# Side-chain swaps in a minibinder against beta-microseminoprotein

The starting design is an 82-residue minibinder that lays its third strand along the C-terminal strand of its target, beta-microseminoprotein from Neobatrachia.

Starting design: DREREREYELFFRKLKRRIRRNRERFREIEKVYMEYEPEKDRALIIFFFKDGSIRVPDVSFKRLSEKEMDEVAEKALKRALQ

Target: MKVLLALGVVLALYLEQCSAYCSYGQLSLDSKRKPVCIHNGEVHKIDTDWPSGCEKCSCRKTGMQCCAEIETPSMYDKENCEAIFHEDTCSYTVTRKDNPSVKCEVLAMIG

Backbone model:
């Protein structure tokens, strides 16, 4: 039945039309035996969404989902260029070490 | 389009070969699939782990040599094992 579960996850990813890397968790119960999500020690109700760093998390009846929205440059000229992460946009820029106003070509990204 | 899809399929074959040739390192990976998304020009790599977890990194790349594809496959596998 792992194949059937996998198809369900693939469909959920398509319906969200969102970022690449996601993690999934099970629901928990609060003190009144109501289903909730517990994330980093905090309780979140069903049908809520919240940011967690560069991740977007959601709590639904089907479980908790957190997806990273960062694409990491994995192929570029590392000798002459450097990748700098910007927390405000959760993204990298890759520029020349000797002239940061000049962008470098990135041949591959992994998210 | 079809040319790009074939490039991602070649990449995926290299990724699967690397898993097969290094079974001890990747022993927790049970199955792996690829879904090409033409609108975004990227591939979702769907990893099923023996403990039941699922991880889905994505990969996008411009034209790469086969050696470069091997390097990106290694990095994608490292991402999945994080």
């Amino acid at each position: 039945m792992k194949v059937l579960l996998a198809l369900g996850v693939v469909l959920a990813l398509y319906l969200e039309q969102c970022s690449a890397y996601c993690s999934y968790g099970q629901l928990s119960l609060d003190s009144k035996r109501k289903p909730v999500c517990i994330h980093n020690g905090e309780v979140h109700k069903i049908d809520t969404d919240w940011p967690s760093g560069c991740e977007k998390c959601s709590c639904r009846k089907t479980g908790m989902q957190c997806c990273a929205e960062i694409e990491t440059p994995s192929m570029y000229d590392k000798e002459n260029c450097e990748a700098i992460f910007h927390e405000d946009t959760c993204s990298y820029t890759v520029t020349r070490k000797d002239n940061p106003s000049v962008k470098c070509e990135v041949l591959a990204m992994i998210g | 389009d079809r040319e790009r899809e074939r490039e991602y399929e070649l990449f995926f074959r290299k990724l699967k070969r690397r898993i097969r040739r290094n079974r001890e390192r990747f022993r927790e990976i049970e199955k792996v699939y690829m879904e090409y998304e033409p609108e975004k020009d990227r591939a979702l790599i769907i990893f099923f782990f023996k403990d039941g977890s699922i991880r889905v990194p994505d990969v996008s790349f411009k034209r790469l040599s086969e050696k470069e594809m091997d390097e990106v496959a290694e990095k994608a596998l490292k991402r999945a094992l994080q």

Binder D58, S60 and K62 form backbone hydrogen bonds with target G111, M109 and L107, while the binder's second helix covers target S74, M75, A108 and I110. All structures and outcomes here come from computer prediction, with nothing measured in an assay.

## Step 1: D58P

Problem: Binder D58, in strand 3, hydrogen-bonds to target G111 and lies near the similarly charged target E71. What does proline do here?

Solution: The swap is expected to enhance affinity and is carried forward. P58 keeps the backbone bond and rests against target E71 and G111, while binder R42 gains a salt bridge to that glutamate. Relief of charge repulsion and the ring's packing probably both contribute.

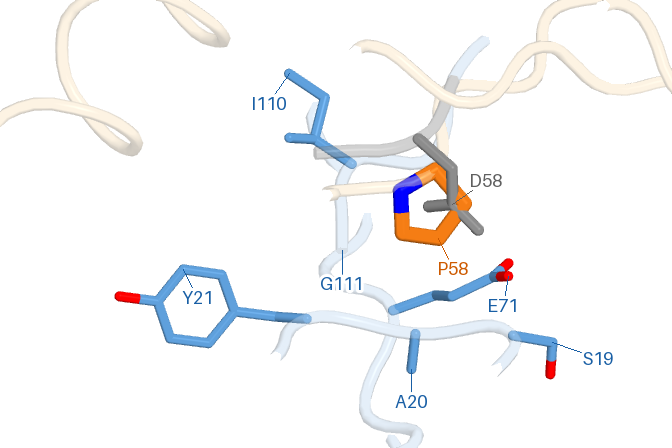
D58P near target Y21, E71 and G111, with the old side chain gray, the new one orange and target residues blue. These views use one predicted model apiece and draw its polar contacts as dashes; some don't hold up in repeat predictions, and the text doesn't count them.

## Step 2: E68F

Problem: Binder E68, in helix 2, leans on target M75. How does phenylalanine compare?

Solution: It is computed to be unfavorable, so E68 stays. The ring reaches target L107 as well as M75, but binder R42 and P58 lose their contacts with target E71. Those distant losses may outweigh the local gain.

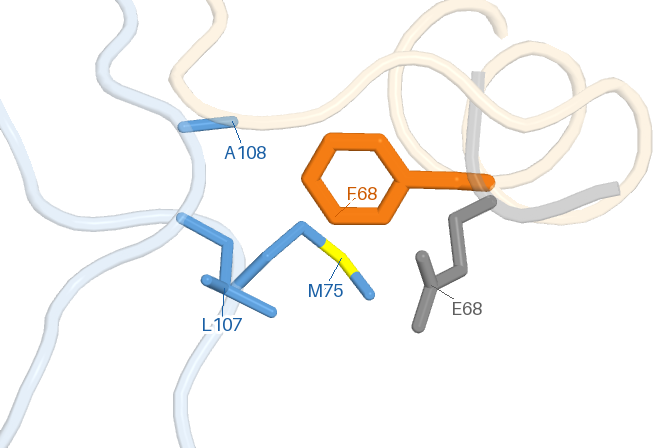
E68F with target M75, L107 and A108.

## Step 3: E71W

Problem: The binder's own E71, also in helix 2, touches target M75. What follows from a swap to tryptophan?

Solution: Predicted affinity is about the same, and the swap is set aside. W71 adds contact with target S74 as binder K75 loses its hydrogen bond there, possibly an even trade.

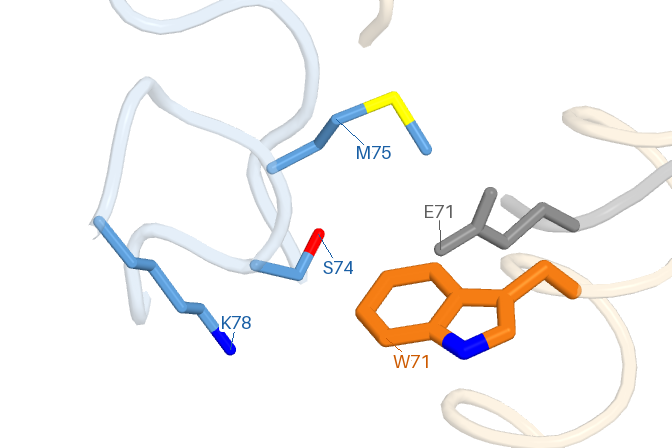
Binder E71W with target S74, M75 and K78.

## Step 4: E39D

Problem: Binder E39 sits in a loop without lasting target contact. Does shortening it to aspartate matter?

Solution: The change is computed to be neutral and is not kept. D39 has no steady partner either, which likely explains the result.

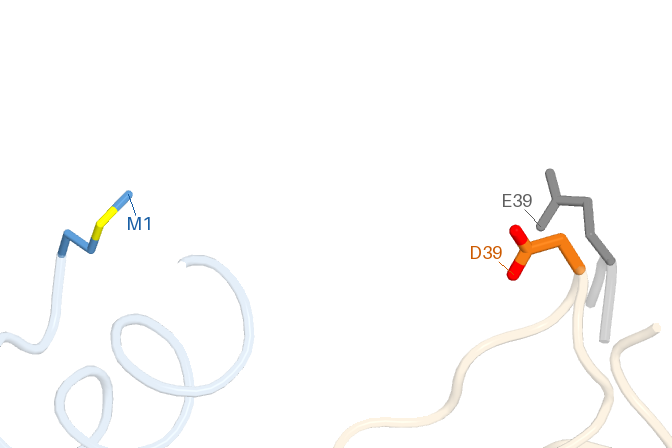
E39D with target M1.

## Step 5: E39N

Problem: What if the same unengaged binder glutamate becomes an uncharged asparagine?

Solution: Little change in affinity is expected, and E39 remains. N39 still finds no partner. Binder L44, I46 and F48 pick up contacts with target Y14, V10 and A6, to no apparent benefit.

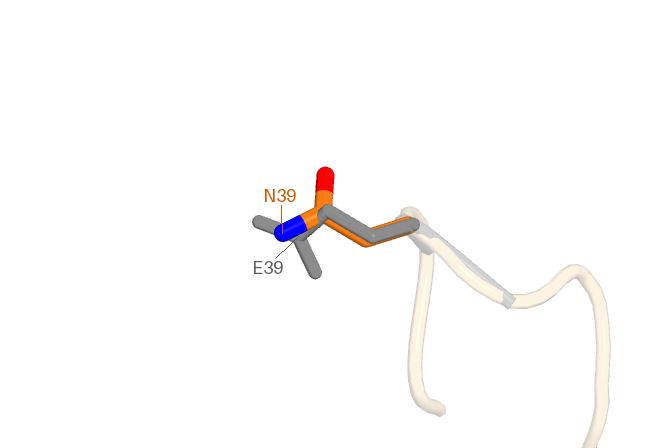
E39N, with the old binder laid onto the new pose.

## Step 6: R55K and K75D

Problem: Binder R55, in strand 3, lies against target Y21. Binder K75, in helix 2, bonds to the backbone of target S74 near the positive target K78. How do lysine at 55 and aspartate at 75 fare?

Solution: Together they are computed to be favorable, and both join the best design so far. K55 only grazes target C22 and S23, D75 hydrogen-bonds to target S74, and binder V59 meets target I110, although binder R42 and P58 let go of target E71. Removing a positive charge beside target K78 may help, but neither swap is tested alone.

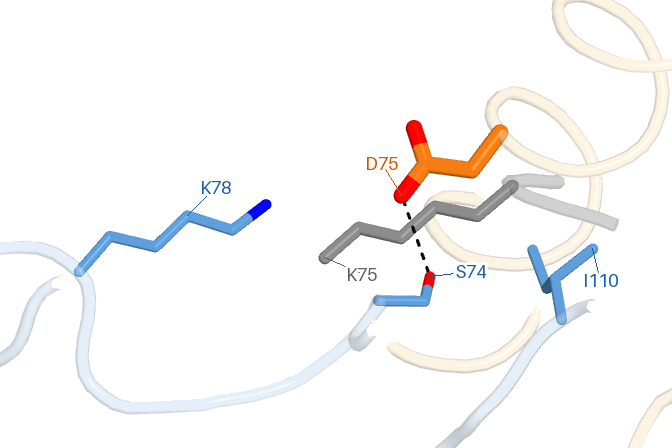
K75D with target S74, K78 and I110.

## Step 7: V72H

Problem: Binder V72, in helix 2, nestles among target S74, M75, A108 and I110. What is the effect of histidine?

Solution: This swap is expected to reduce affinity, so valine stays. H72 hydrogen-bonds to target S74 and touches the other three, but binder R79 loses contacts with target T72 and G111. A larger, polar ring probably suits this mostly nonpolar patch less well.

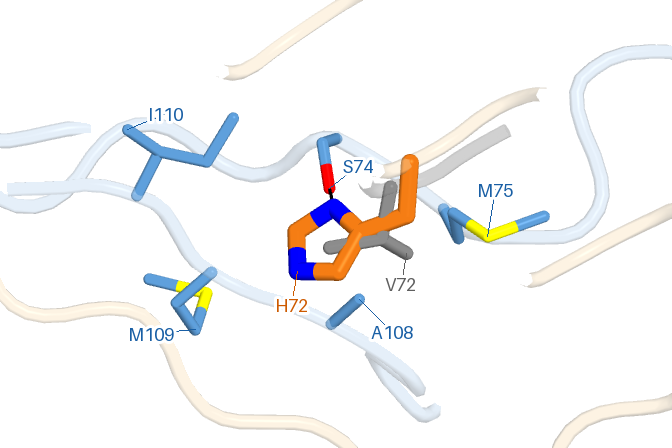
V72H with target S74, M75, A108 and I110.

## Step 8: K31Y

Problem: Binder K31, in strand 1, just brushes target M1 and L4. What does tyrosine change?

Solution: The computed effect is negligible, and K31 is retained. Y31 settles against target K2, at a chain end that may be too mobile to offer much.

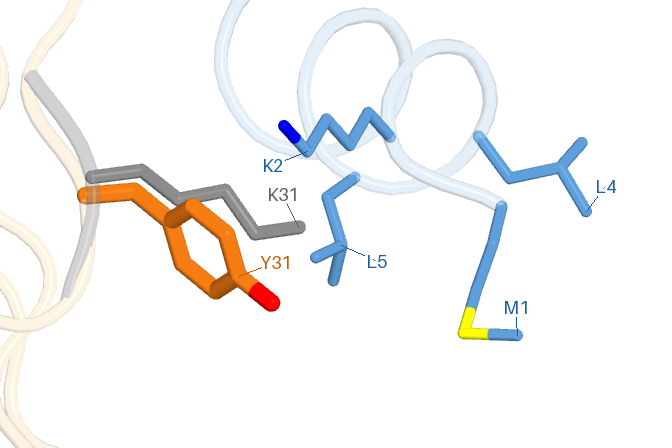
K31Y with target M1, K2, L4 and L5.

## Step 9: V59A and E68W

Problem: Binder V59, in strand 3, contacts target I110, and binder E68 contacts target M75. What happens when the first shrinks and the second grows?

Solution: The pair is computed to be unfavorable and is dropped. A59 hardly reaches target M109 and I110, while W68 spans target M75 and L107. Alanine's weaker packing and lower preference for strands could be responsible, as could tryptophan's bulk.

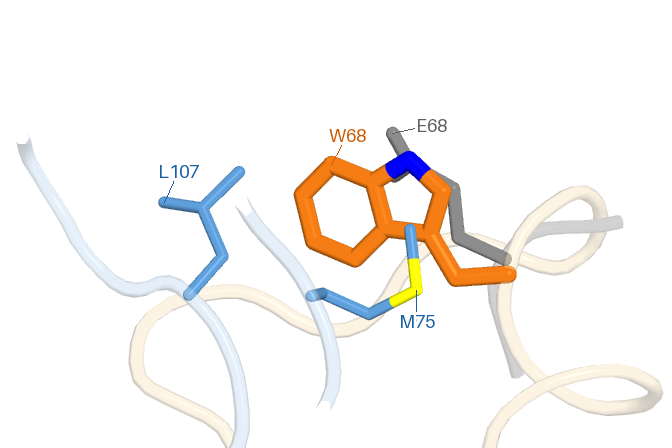
E68W with target M75 and L107.

## Step 10: P57K

Problem: Binder P57, in strand 3, now makes only glancing contact with target G111. How does lysine fare in its place?

Solution: It is expected to enhance affinity greatly and is carried forward. K57 hydrogen-bonds to the backbone of target G111, and the binder shifts, bringing its I54 onto target C18 and its V56 onto target S19 and A20. Binder V59 and R79 give up some contacts. Proline restricts the backbone and lacks an amide hydrogen, so replacing it may free the strand to fit more closely.

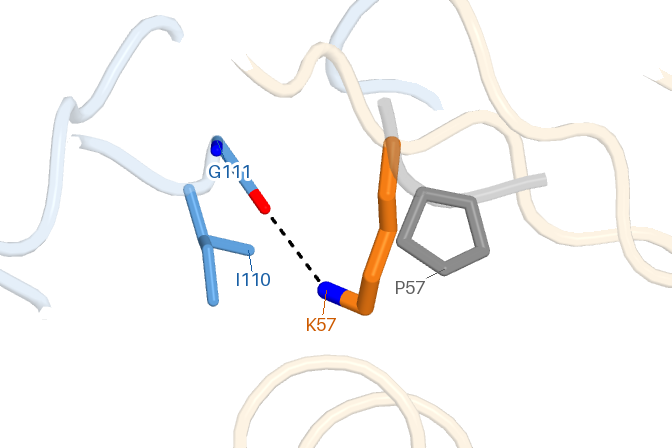
P57K with target I110 and G111.

## Step 11: I54R and P58R

Problem: In strand 3, binder I54 lies against target Y14, C18 and Y24, and binder P58 against target A20, Y21 and G111. Their backbones bond to Y24 and G111 respectively. What if both become arginine?

Solution: The pair is expected to reduce affinity sharply and is discarded. R58 keeps its backbone bond and forms a salt bridge with target E69, but R54 merely skims target C18. The binder shifts, and its R42 and V56 lose hydrogen bonds to target Y21. Long, charged side chains probably disrupt the nonpolar fit, though each swap's share is unknown.

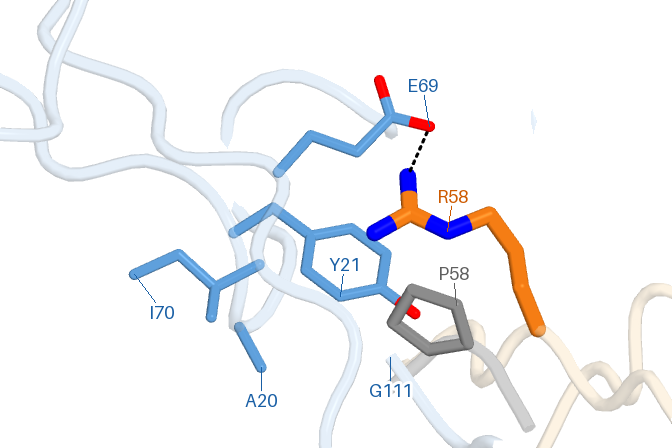
P58R with target A20, Y21, E69 and G111.

## Step 12: G52L

Problem: Binder G52, in strand 3, scarcely reaches target Q26. What does adding a leucine side chain do?

Solution: Affinity is expected to hold level, so glycine stays. L52 does meet target Q26, but a polar loop residue probably offers leucine little.

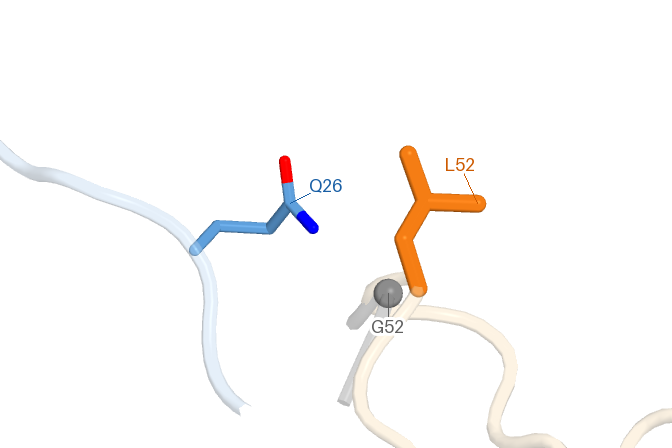
G52L with target Q26.

## Step 13: P58A

Problem: Binder P58 sits against target A20, Y21 and G111. How does alanine compare?

Solution: Alanine is computed to be unfavorable, and proline is kept. The backbone bond to target G111 survives, but the ring's packing disappears, as does the hydrogen bond from binder K57. Proline thus seems to supply shape and rigidity beyond simply being uncharged.

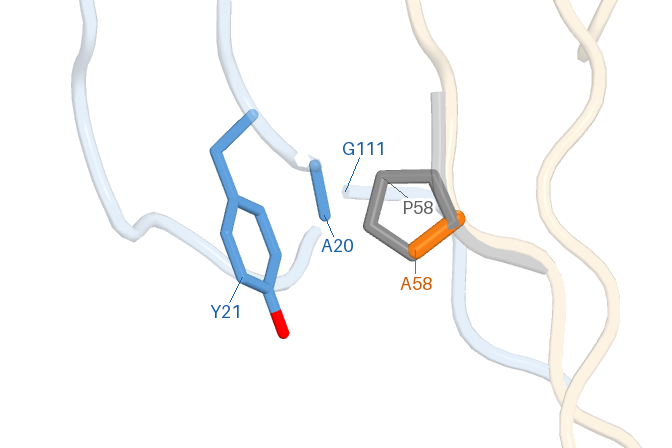
P58A with target A20, Y21 and G111.

## Step 14: K62Q and A76L

Problem: Binder K62, in a loop, forms a salt bridge with target E105 and holds target L107 through packing and a backbone bond. Binder A76, in helix 2, lightly touches target I110. What do glutamine and leucine bring?

Solution: The combination is computed to be neutral and is not adopted. Q62 keeps both L107 contacts without the salt bridge, L76 presses on target I110, and binder L64 leaves target L107. Gains and losses may cancel.

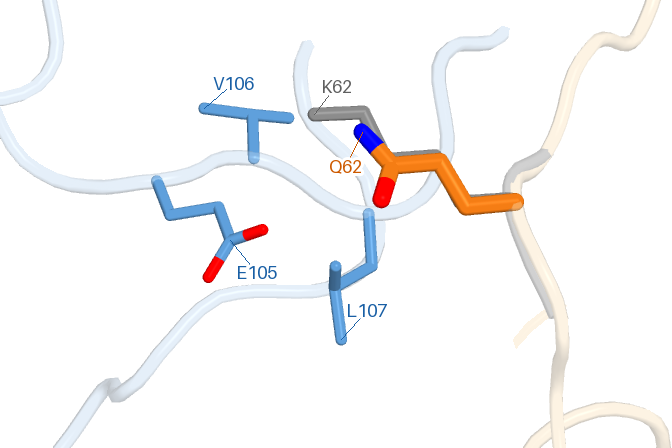
K62Q with target E105, V106 and L107.

## Step 15: E68Y and R79I

Problem: Along helix 2, binder E68 touches target M75, and binder R79 touches target T72 and I110. What comes of tyrosine and isoleucine there?

Solution: No clear change in affinity is predicted, and neither is kept. Y68 adds target L107, while I79 retains arginine's partners. Nearby contacts both form and break, suggesting a rearrangement without net gain.

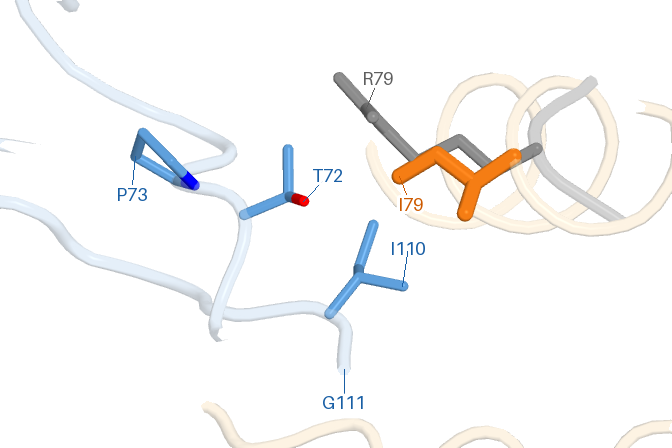
R79I with target T72, P73, I110 and G111.

## Step 16: R79L

Problem: Binder R79 rests on target T72 and I110. What if it alone changes, to leucine?

Solution: Expected affinity is essentially unchanged, so R79 stays. L79 touches the same two residues, which suggests that this position needs no charge.

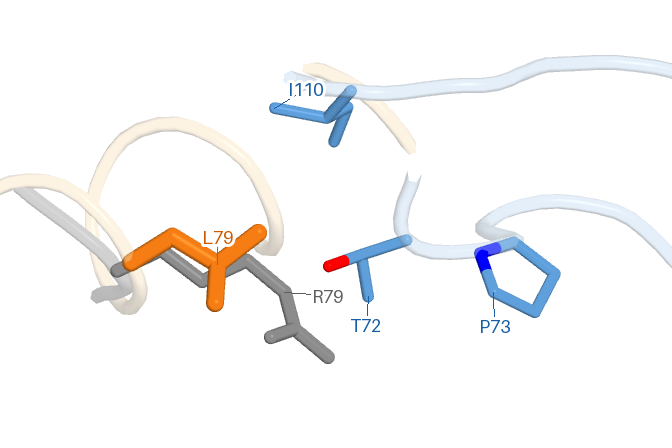
R79L with target T72, P73 and I110.

## The resulting design

The best design overall carries R55K, P57K, D58P and K75D. Its interface is confidently modelled, and its predicted affinity is far above that of the start.

Final design: DREREREYELFFRKLKRRIRRNRERFREIEKVYMEYEPEKDRALIIFFFKDGSIKVKPVSFKRLSEKEMDEVAEDALKRALQ

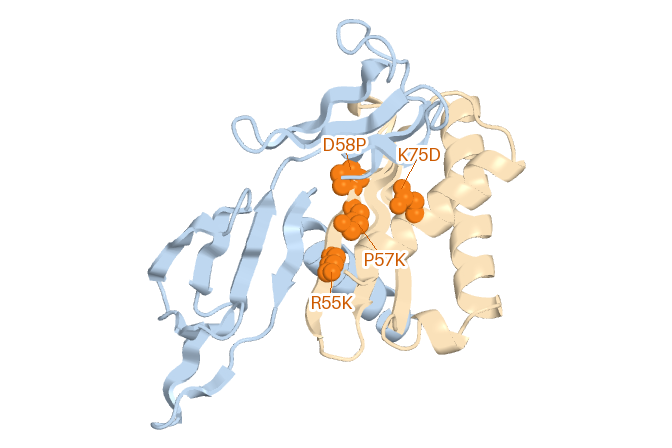
The final complex, with the target pale blue, the binder pale orange and side chains that differ from the start as orange spheres.

## What this target wants from a binder

The predictions favor a binder strand that pairs with two stretches of target backbone. Binder I54 and V56 bond to target Y24, Y21 and C22, while binder P58, S60 and K62 bond to target G111, M109 and L107. Along this strand, the favored design has nonpolar side chains at 54 and 56, lysine in place of proline at 57, and proline in preference to aspartate or alanine at 58.

On the binder's second helix, the predictions favor a compact nonpolar residue at 72, facing target M75, A108 and I110. Aspartate at binder 75 is favorable together with lysine at 55, and binder 79 accepts arginine or leucine.

They argue against histidine at binder 72, phenylalanine at 68, and the pairs I54R with P58R and V59A with E68W. Larger side chains at binder 31, 52 and 71 add contacts without a predicted gain in affinity.